User: The target is a DUF1817 domain-containing protein from Nostocales.

Target sequence: MNSTQNFSLELAEICNENWFLPPEDPLEELSHSEMGVRRFCFEHNRQVILEIGDKKQELFLDPDFILILEELPQKISRLVRDKKIEISFPESWLTIYIEPVDSSTLKCTWREYGESIAEEEFALDKYQVIKILKVFLDQILTKSVQGGYITSTEKDKFFLPSFKSRKY

Starting minibinder: MTPREFIELTMSIFSPKMSSKQRRRLKKLLLKGQDILDKSMSEDAIDEFFYGGDLFDFMFDFAEENGLDVYDLIDEVKRIYRAGR

Predicted complex (target, then binder):
């Protein structure tokens, strides 16, 4: 395929009124910013529409994105450095594999885990994917600041290399 | 039982003892093995999934953290798989 397909990741309007605190994870040490972003995703649980070529999946901030957001800065950095990444949505039985083909093109594999494994491949524009991932992450962090879940300083530090690089 | 039901049952057994990251990792590993488990045509392929790769390494680390025997954990997962066939 010599042309690239569309990639989009959009935060939908669906909003719920969940004011119960999410269960704490006593086996995991979380920073204030990590807890804040997770609480935002739980309490203001919006649908996220992932679209790649002709594939479309309706996801949710909780549970699909809640742990992925913390990994996203490193995954973006890897794409910038022409390294492959994996974005897994186990709660939605979907994994997205992305690997560089050349300086401007990525091969994306959409793997669904239904009754059998189904895969479809797409060619994506590297800069479009990086831009969309950055915009999506910034959107969630900005809303988390606006809601009082994290501070502006914590949002700014979220993009820095994490001293918690040993997260599973 | 279906591969999906196997994965869900395995997660329900181990999830109370695992952190959110460990649960996500285990489910990812089980999903990666679905094709082998669903289409298992040889005991060698099944044994490679349970003992020869990333699932075993994950369970070894988890077992060390909790003072457990990795073979007891893996044998339990394999028992669930066999009971569902």
């Amino acid at each position: 395929m010599n042309s690239t397909q569309n990639f989009s990741l959009e935060l939908a309007e669906i909003c719920n009124e969940n004011w119960f605190l999410p269960p704490e994870d006593p086996l995991e040490e979380l920073s204030h910013s990590e807890m804040g972003v997770r609480r935002f995703c739980f309490e203001h649980n919006r649908q996220v529409i992932l679209e790649i070529g002709d594939k479309k999946q309706e996801l949710f901030l909780d549970p699909d994105f809640i742990l992925i957001l913390e990994e996203l800065p490193q995954k973006i950095s890897r794409l910038v450095r022409d390294k492959k990444i994996e974005i897994s949505f186990p709660e939605s039985w979907l994994t997205i594999y992305i690997e560089p083909v050349d300086s401007s093109t990525l091969k994306c594999t959409w793997r669904e885990y239904g009754e059998s494994i189904a895969e479809e491949e797409f060619a994506l524009d590297k800069y479009q994917v990086i831009k969309i991932l950055k915009v999506f992450l910034d959107q969630i962090l900005t809303k988390s600041v606006q809601g009082g879940y994290i501070t502006s300083t914590e949002k700014d530090k979220f993009f820095l290399p994490s001293f918690k690089s040993r997260k599973y | 039982m279906t591969p999906r039901e196997f994965i869900e049952l395995t997660m329900s057994i181990f999830s109370p003892k695992m952190s959110s990251k460990q649960r996500r990792r285990l489910k990812k590993l089980l999903l990666k093995g679905q094709d082998i488990l669903d289409k298992s045509m040889s005991e060698d392929a099944i044994d490679e999934f349970f003992y020869g790769g990333d699932l075993f390494d994950f369970m070894f680390d988890f077992a060390e953290e909790n003072g457990l025997d990795v073979y007891d954990l893996i044998d339990e997962v394999k028992r669930i798989y066999r009971a569902g066939r």

Model: Every structure and effect on binding here is a computational prediction, not a measurement.

User: True or false: with S20N, the binder is predicted to bind less well than the starting design.

Model: False; predicted binding is about the same, so the starting design stays. Both residues hydrogen-bond to target D25 through their backbone. Asparagine trades serine's side-chain bond to D25 and contact with target L67 for packing against D25.

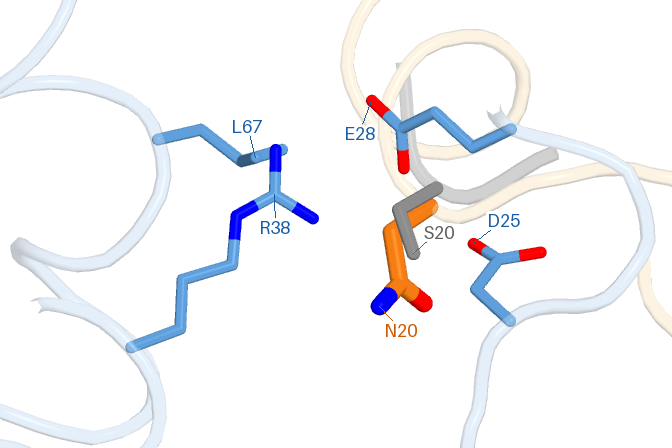
S20N, with the old side chain gray, the new one orange, and target D25, E28, R38 and L67 blue. These views use one predicted model apiece and draw its polar contacts as dashes; a bond that most other predictions lack is treated as absent in the text.

User: Is predicted binding preserved with L31N and D38K?

Model: Preserved and greatly improved, so both carry forward. Like leucine, N31 lies against target W93 and Y113, but it also hydrogen-bonds to the P90 backbone. D38 has no lasting contact, whereas K38 bonds to the target backbone at G114 and E115 and touches S116. Neither change is tested alone.

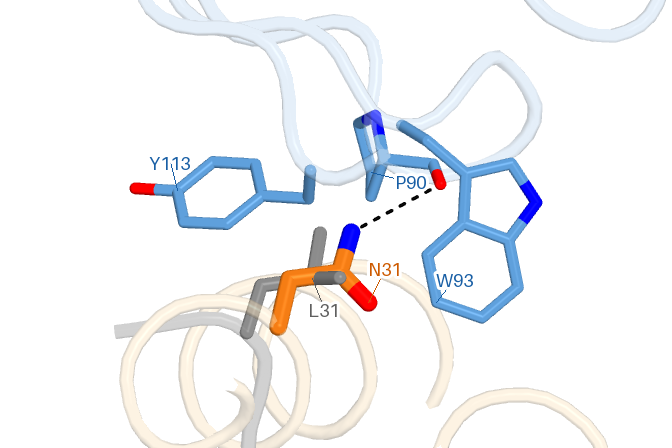
L31N beside target P90, W93 and Y113.

User: Characterise the binding outcome of K32E with K38V.

Model: Improved predicted binding, making this the best design so far. V38 gives up lysine's hydrogen bonds but still touches target S116, while E32 replaces a salt bridge to target E86 with neighbouring like charges. These contacts don't explain the gain.

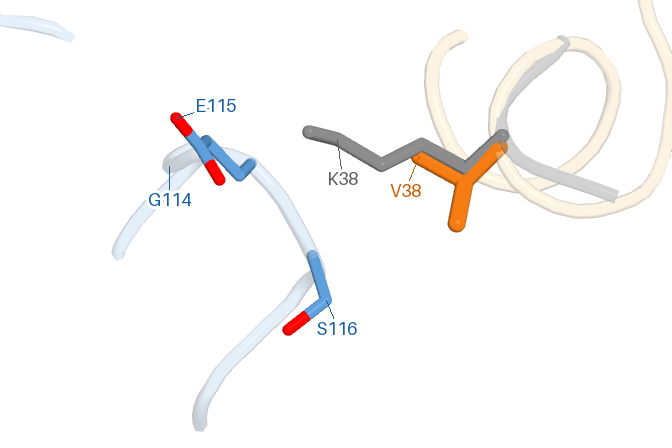
K38V beside target G114, E115 and S116.

User: Is the Y71F variant expected to bind more tightly than the best design so far?

Model: No, predicted binding is essentially unchanged, and Y71 stays. Neither ring, on the binder's fifth helix, makes a lasting target contact.

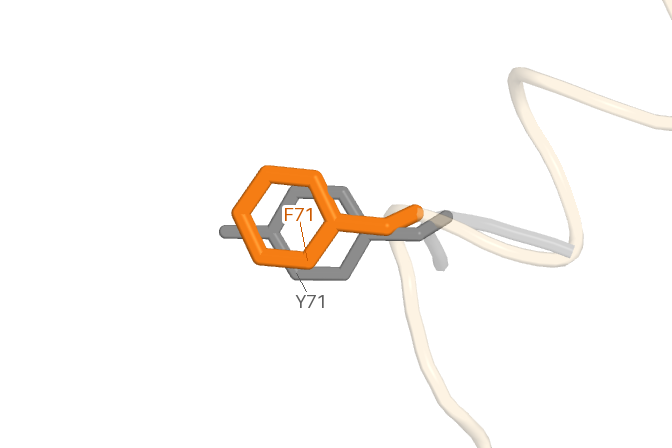
Y71F, with no target residue near enough to show.

User: True or false: reverting with E32K weakens predicted binding.

Model: False; it is modelled to bind just as well, and E32 stays. Restoring the salt bridge to target E86 makes little difference, which suggests that K38V accounts for the earlier gain.

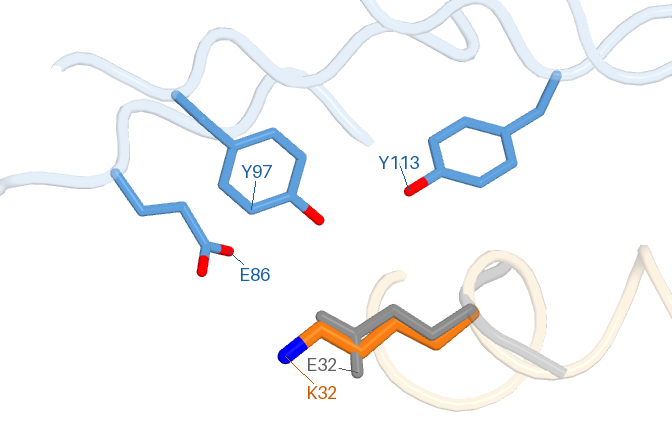
E32K beside target E86, Y97 and Y113.

User: Does predicted binding hold up with R25F and K27V?

Model: No, it's greatly reduced, and both are dropped. Binder R25 and K27 hydrogen-bond to the target backbone at Y168 and P90 respectively, which the hydrophobic replacements' side chains cannot do. That may explain the loss, but the new design cannot be placed reliably, so its contacts are unknown.

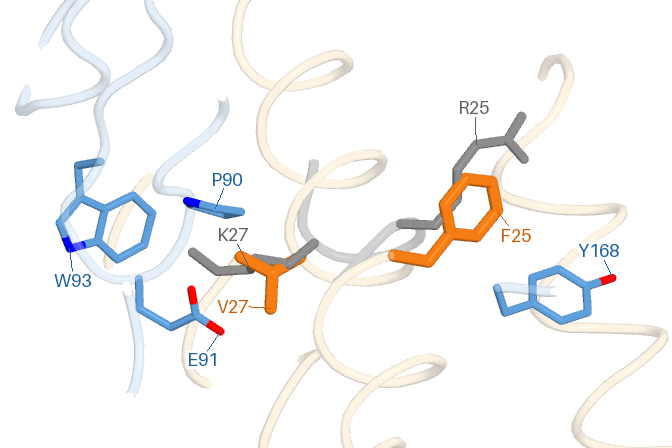
K27V and R25F with target P90, E91, W93 and Y168.

User: What is the binding outcome of N31F?

Model: Greatly impaired predicted binding, so N31 stays. Phenylalanine rests against target S88, P90, W93 and Y113, but binder positions 31 and 27 both lose their hydrogen bonds to the P90 backbone. This spot seems to suit a small polar group better than a bulky ring.

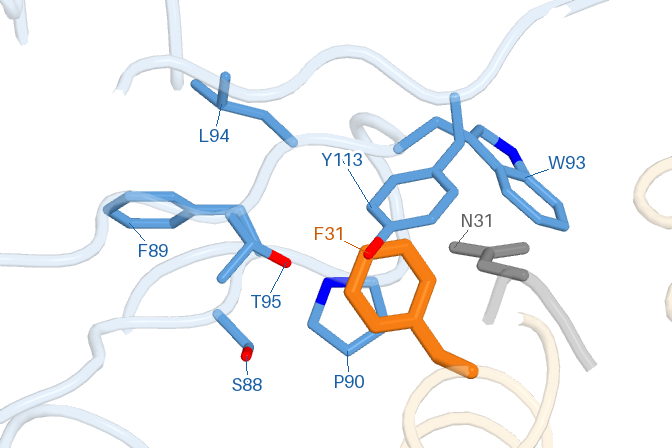
N31F among target S88, P90, W93 and Y113.

User: Does I7L give tighter predicted binding than the best design so far?

Model: No; it is predicted to be weaker, and I7 stays. Both side chains reach target W93 from the first helix, though binder Q34 loses contact with target Y113. Leucine's different branching may disturb the local fit.

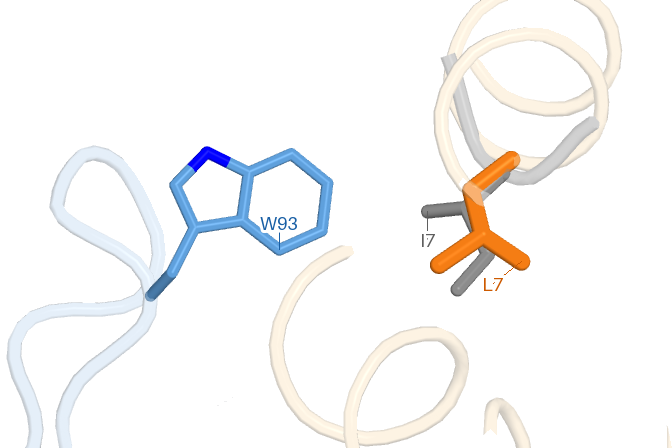
I7L beside target W93.

User: True or false: with K27T and E32D, the binder is expected to bind less well.

Model: True, far less well in the prediction, so neither is kept. T27 still touches target P90 but loses lysine's backbone bond there and its contact with W93. D32 trades proximity to target E86 for a salt bridge with R111 and a hydrogen bond to Y113. Losing K27 is a plausible cause, though not isolated.

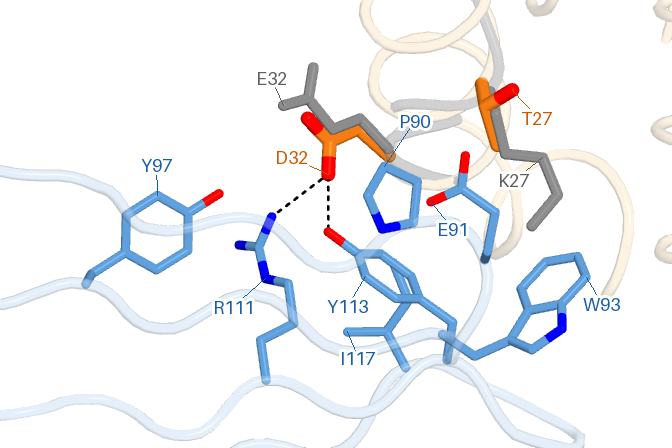
E32D and K27T with target P90, W93, R111 and Y113.

User: Is predicted binding preserved in the R4K variant?

Model: Preserved and improved; this becomes the best design so far. On the first helix, lysine keeps arginine's contact with target W93 and loses its bond to the Y113 backbone, but lies against G114 and E115 and forms a salt bridge with E115. That charge pairing probably helps. Binder V38 also shifts from target S116 to I117.

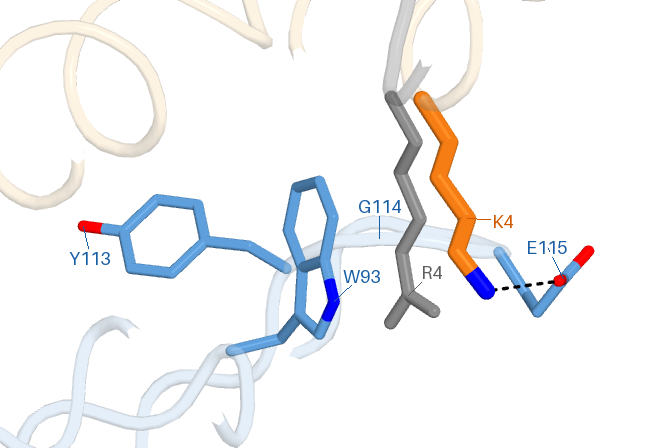
R4K beside target W93, Y113, G114 and E115.

User: Characterise the effect of Q34V on binding.

Model: Impaired predicted binding, so Q34 stays. Valine still touches target Y113 and I117 but cannot make glutamine's hydrogen bond to the G114 backbone. Binder K4 also loses its salt bridge, and either loss may matter.

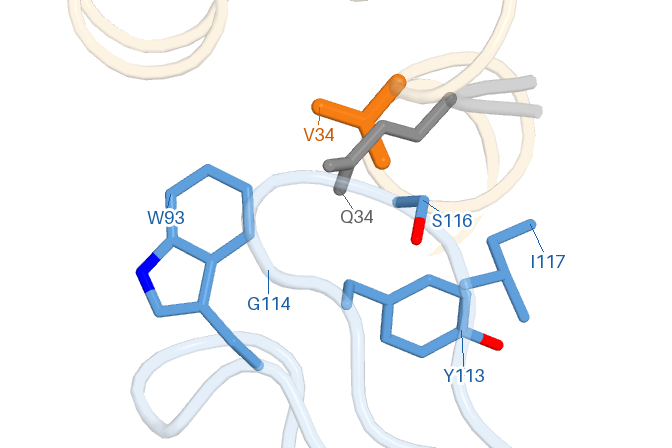
Q34V beside target Y113, G114 and I117.

User: Is the I7F variant modelled to bind more tightly than the best design so far?

Model: No; predicted binding is far weaker, and I7 stays. Phenylalanine still meets target W93, but binder E8 loses that contact and K4 loses target E115. Together with I7L, this suggests that shape matters here beyond hydrophobicity.

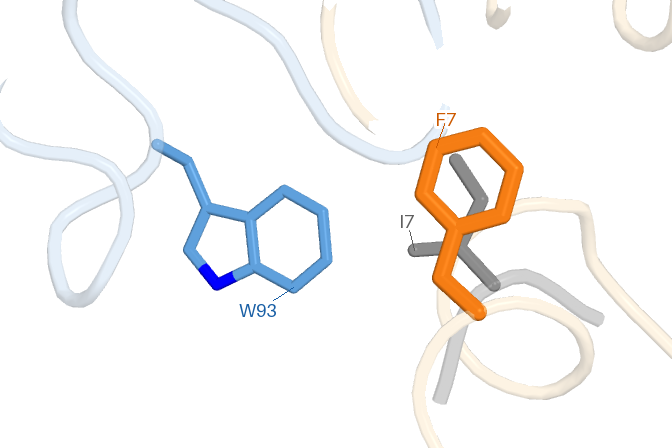
I7F beside target W93.

User: True or false: K27L with Q34Y lowers predicted binding.

Model: True, by a large margin, and both are discarded. L27 touches target P90 and E91 but lacks lysine's hydrogen bond and W93 contact. Y34 keeps the bond to target G114 and adds contact with W93, while binder K4 loses its salt bridge. The two changes' effects cannot be separated.

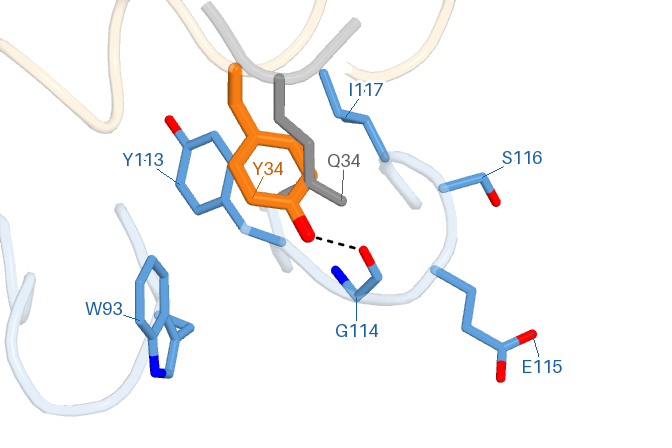
Q34Y among target W93, Y113, G114 and I117.

User: Is predicted binding maintained with K28S and E32R?

Model: No, it's sharply reduced, so neither carries forward. S28 hydrogen-bonds to target S88 but gives up lysine's salt bridge with E86 and packing against S88 and P90. R32 pairs with E86 instead, and binder K4 loses target E115. Since position 32 tolerates lysine, K28S is the likelier cause, though untested alone.

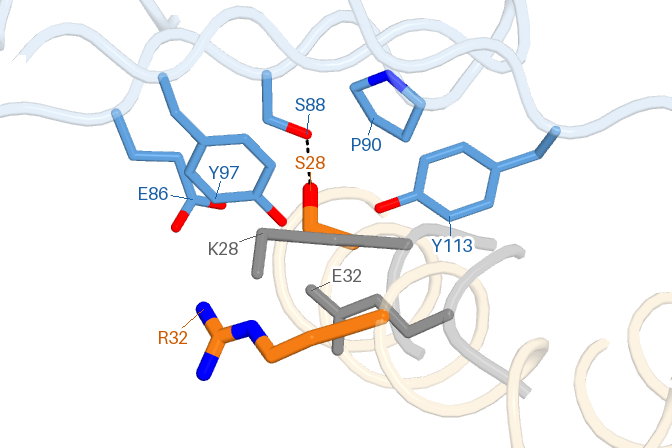
K28S and E32R with target E86, S88 and P90.

User: How would you characterise binding with E5K and N31F?

Model: Greatly impaired in the prediction, and neither is kept. Binder position 5 makes no lasting contact either way. F31 again loses the bond to target P90, and the binder shifts, separating its K4 from target E115 and its E8 from W93. The earlier N31F result suggests that this change could suffice.

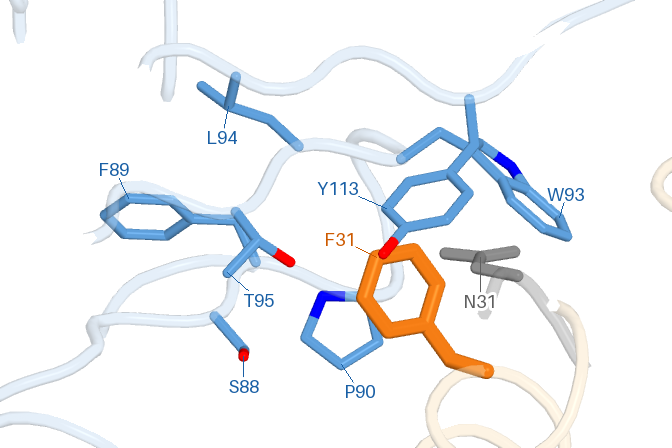
N31F among target P90, W93, L94 and Y113.

User: Which design is best overall?

Model: The one carrying R4K, L31N, K32E and D38V. It has a confidently modelled interface and is predicted to bind far better than the start.

Final sequence: MTPKEFIELTMSIFSPKMSSKQRRRLKKLLNEGQDILVKSMSEDAIDEFFYGGDLFDFMFDFAEENGLDVYDLIDEVKRIYRAGR

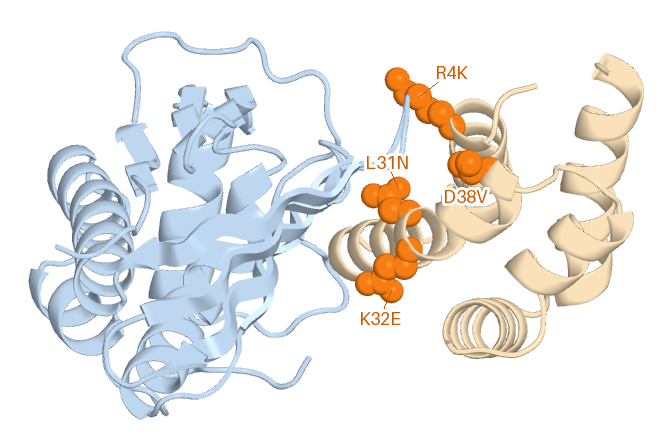
The final complex, with the target pale blue, the binder pale orange and changed side chains as orange spheres.

User: What does this target want from a binder?

Model: The predictions favor hydrogen-bond donors along the binder's second helix that meet the target's backbone: K27 and N31 at P90, Q34 at G114, and the untested R24 at S88. They also favor lysines at binder positions 4 and 28, paired with target E115 and E86, isoleucine at 7 against target W93, and a compact valine at 38 by target I117.

Binder positions 20, 32 and 71 tolerate the single changes tried. The predictions argue against phenylalanine at 31, leucine or phenylalanine at 7, and valine at 34. Replacing K27 or K28 also looks unfavorable, although that evidence comes only from paired changes.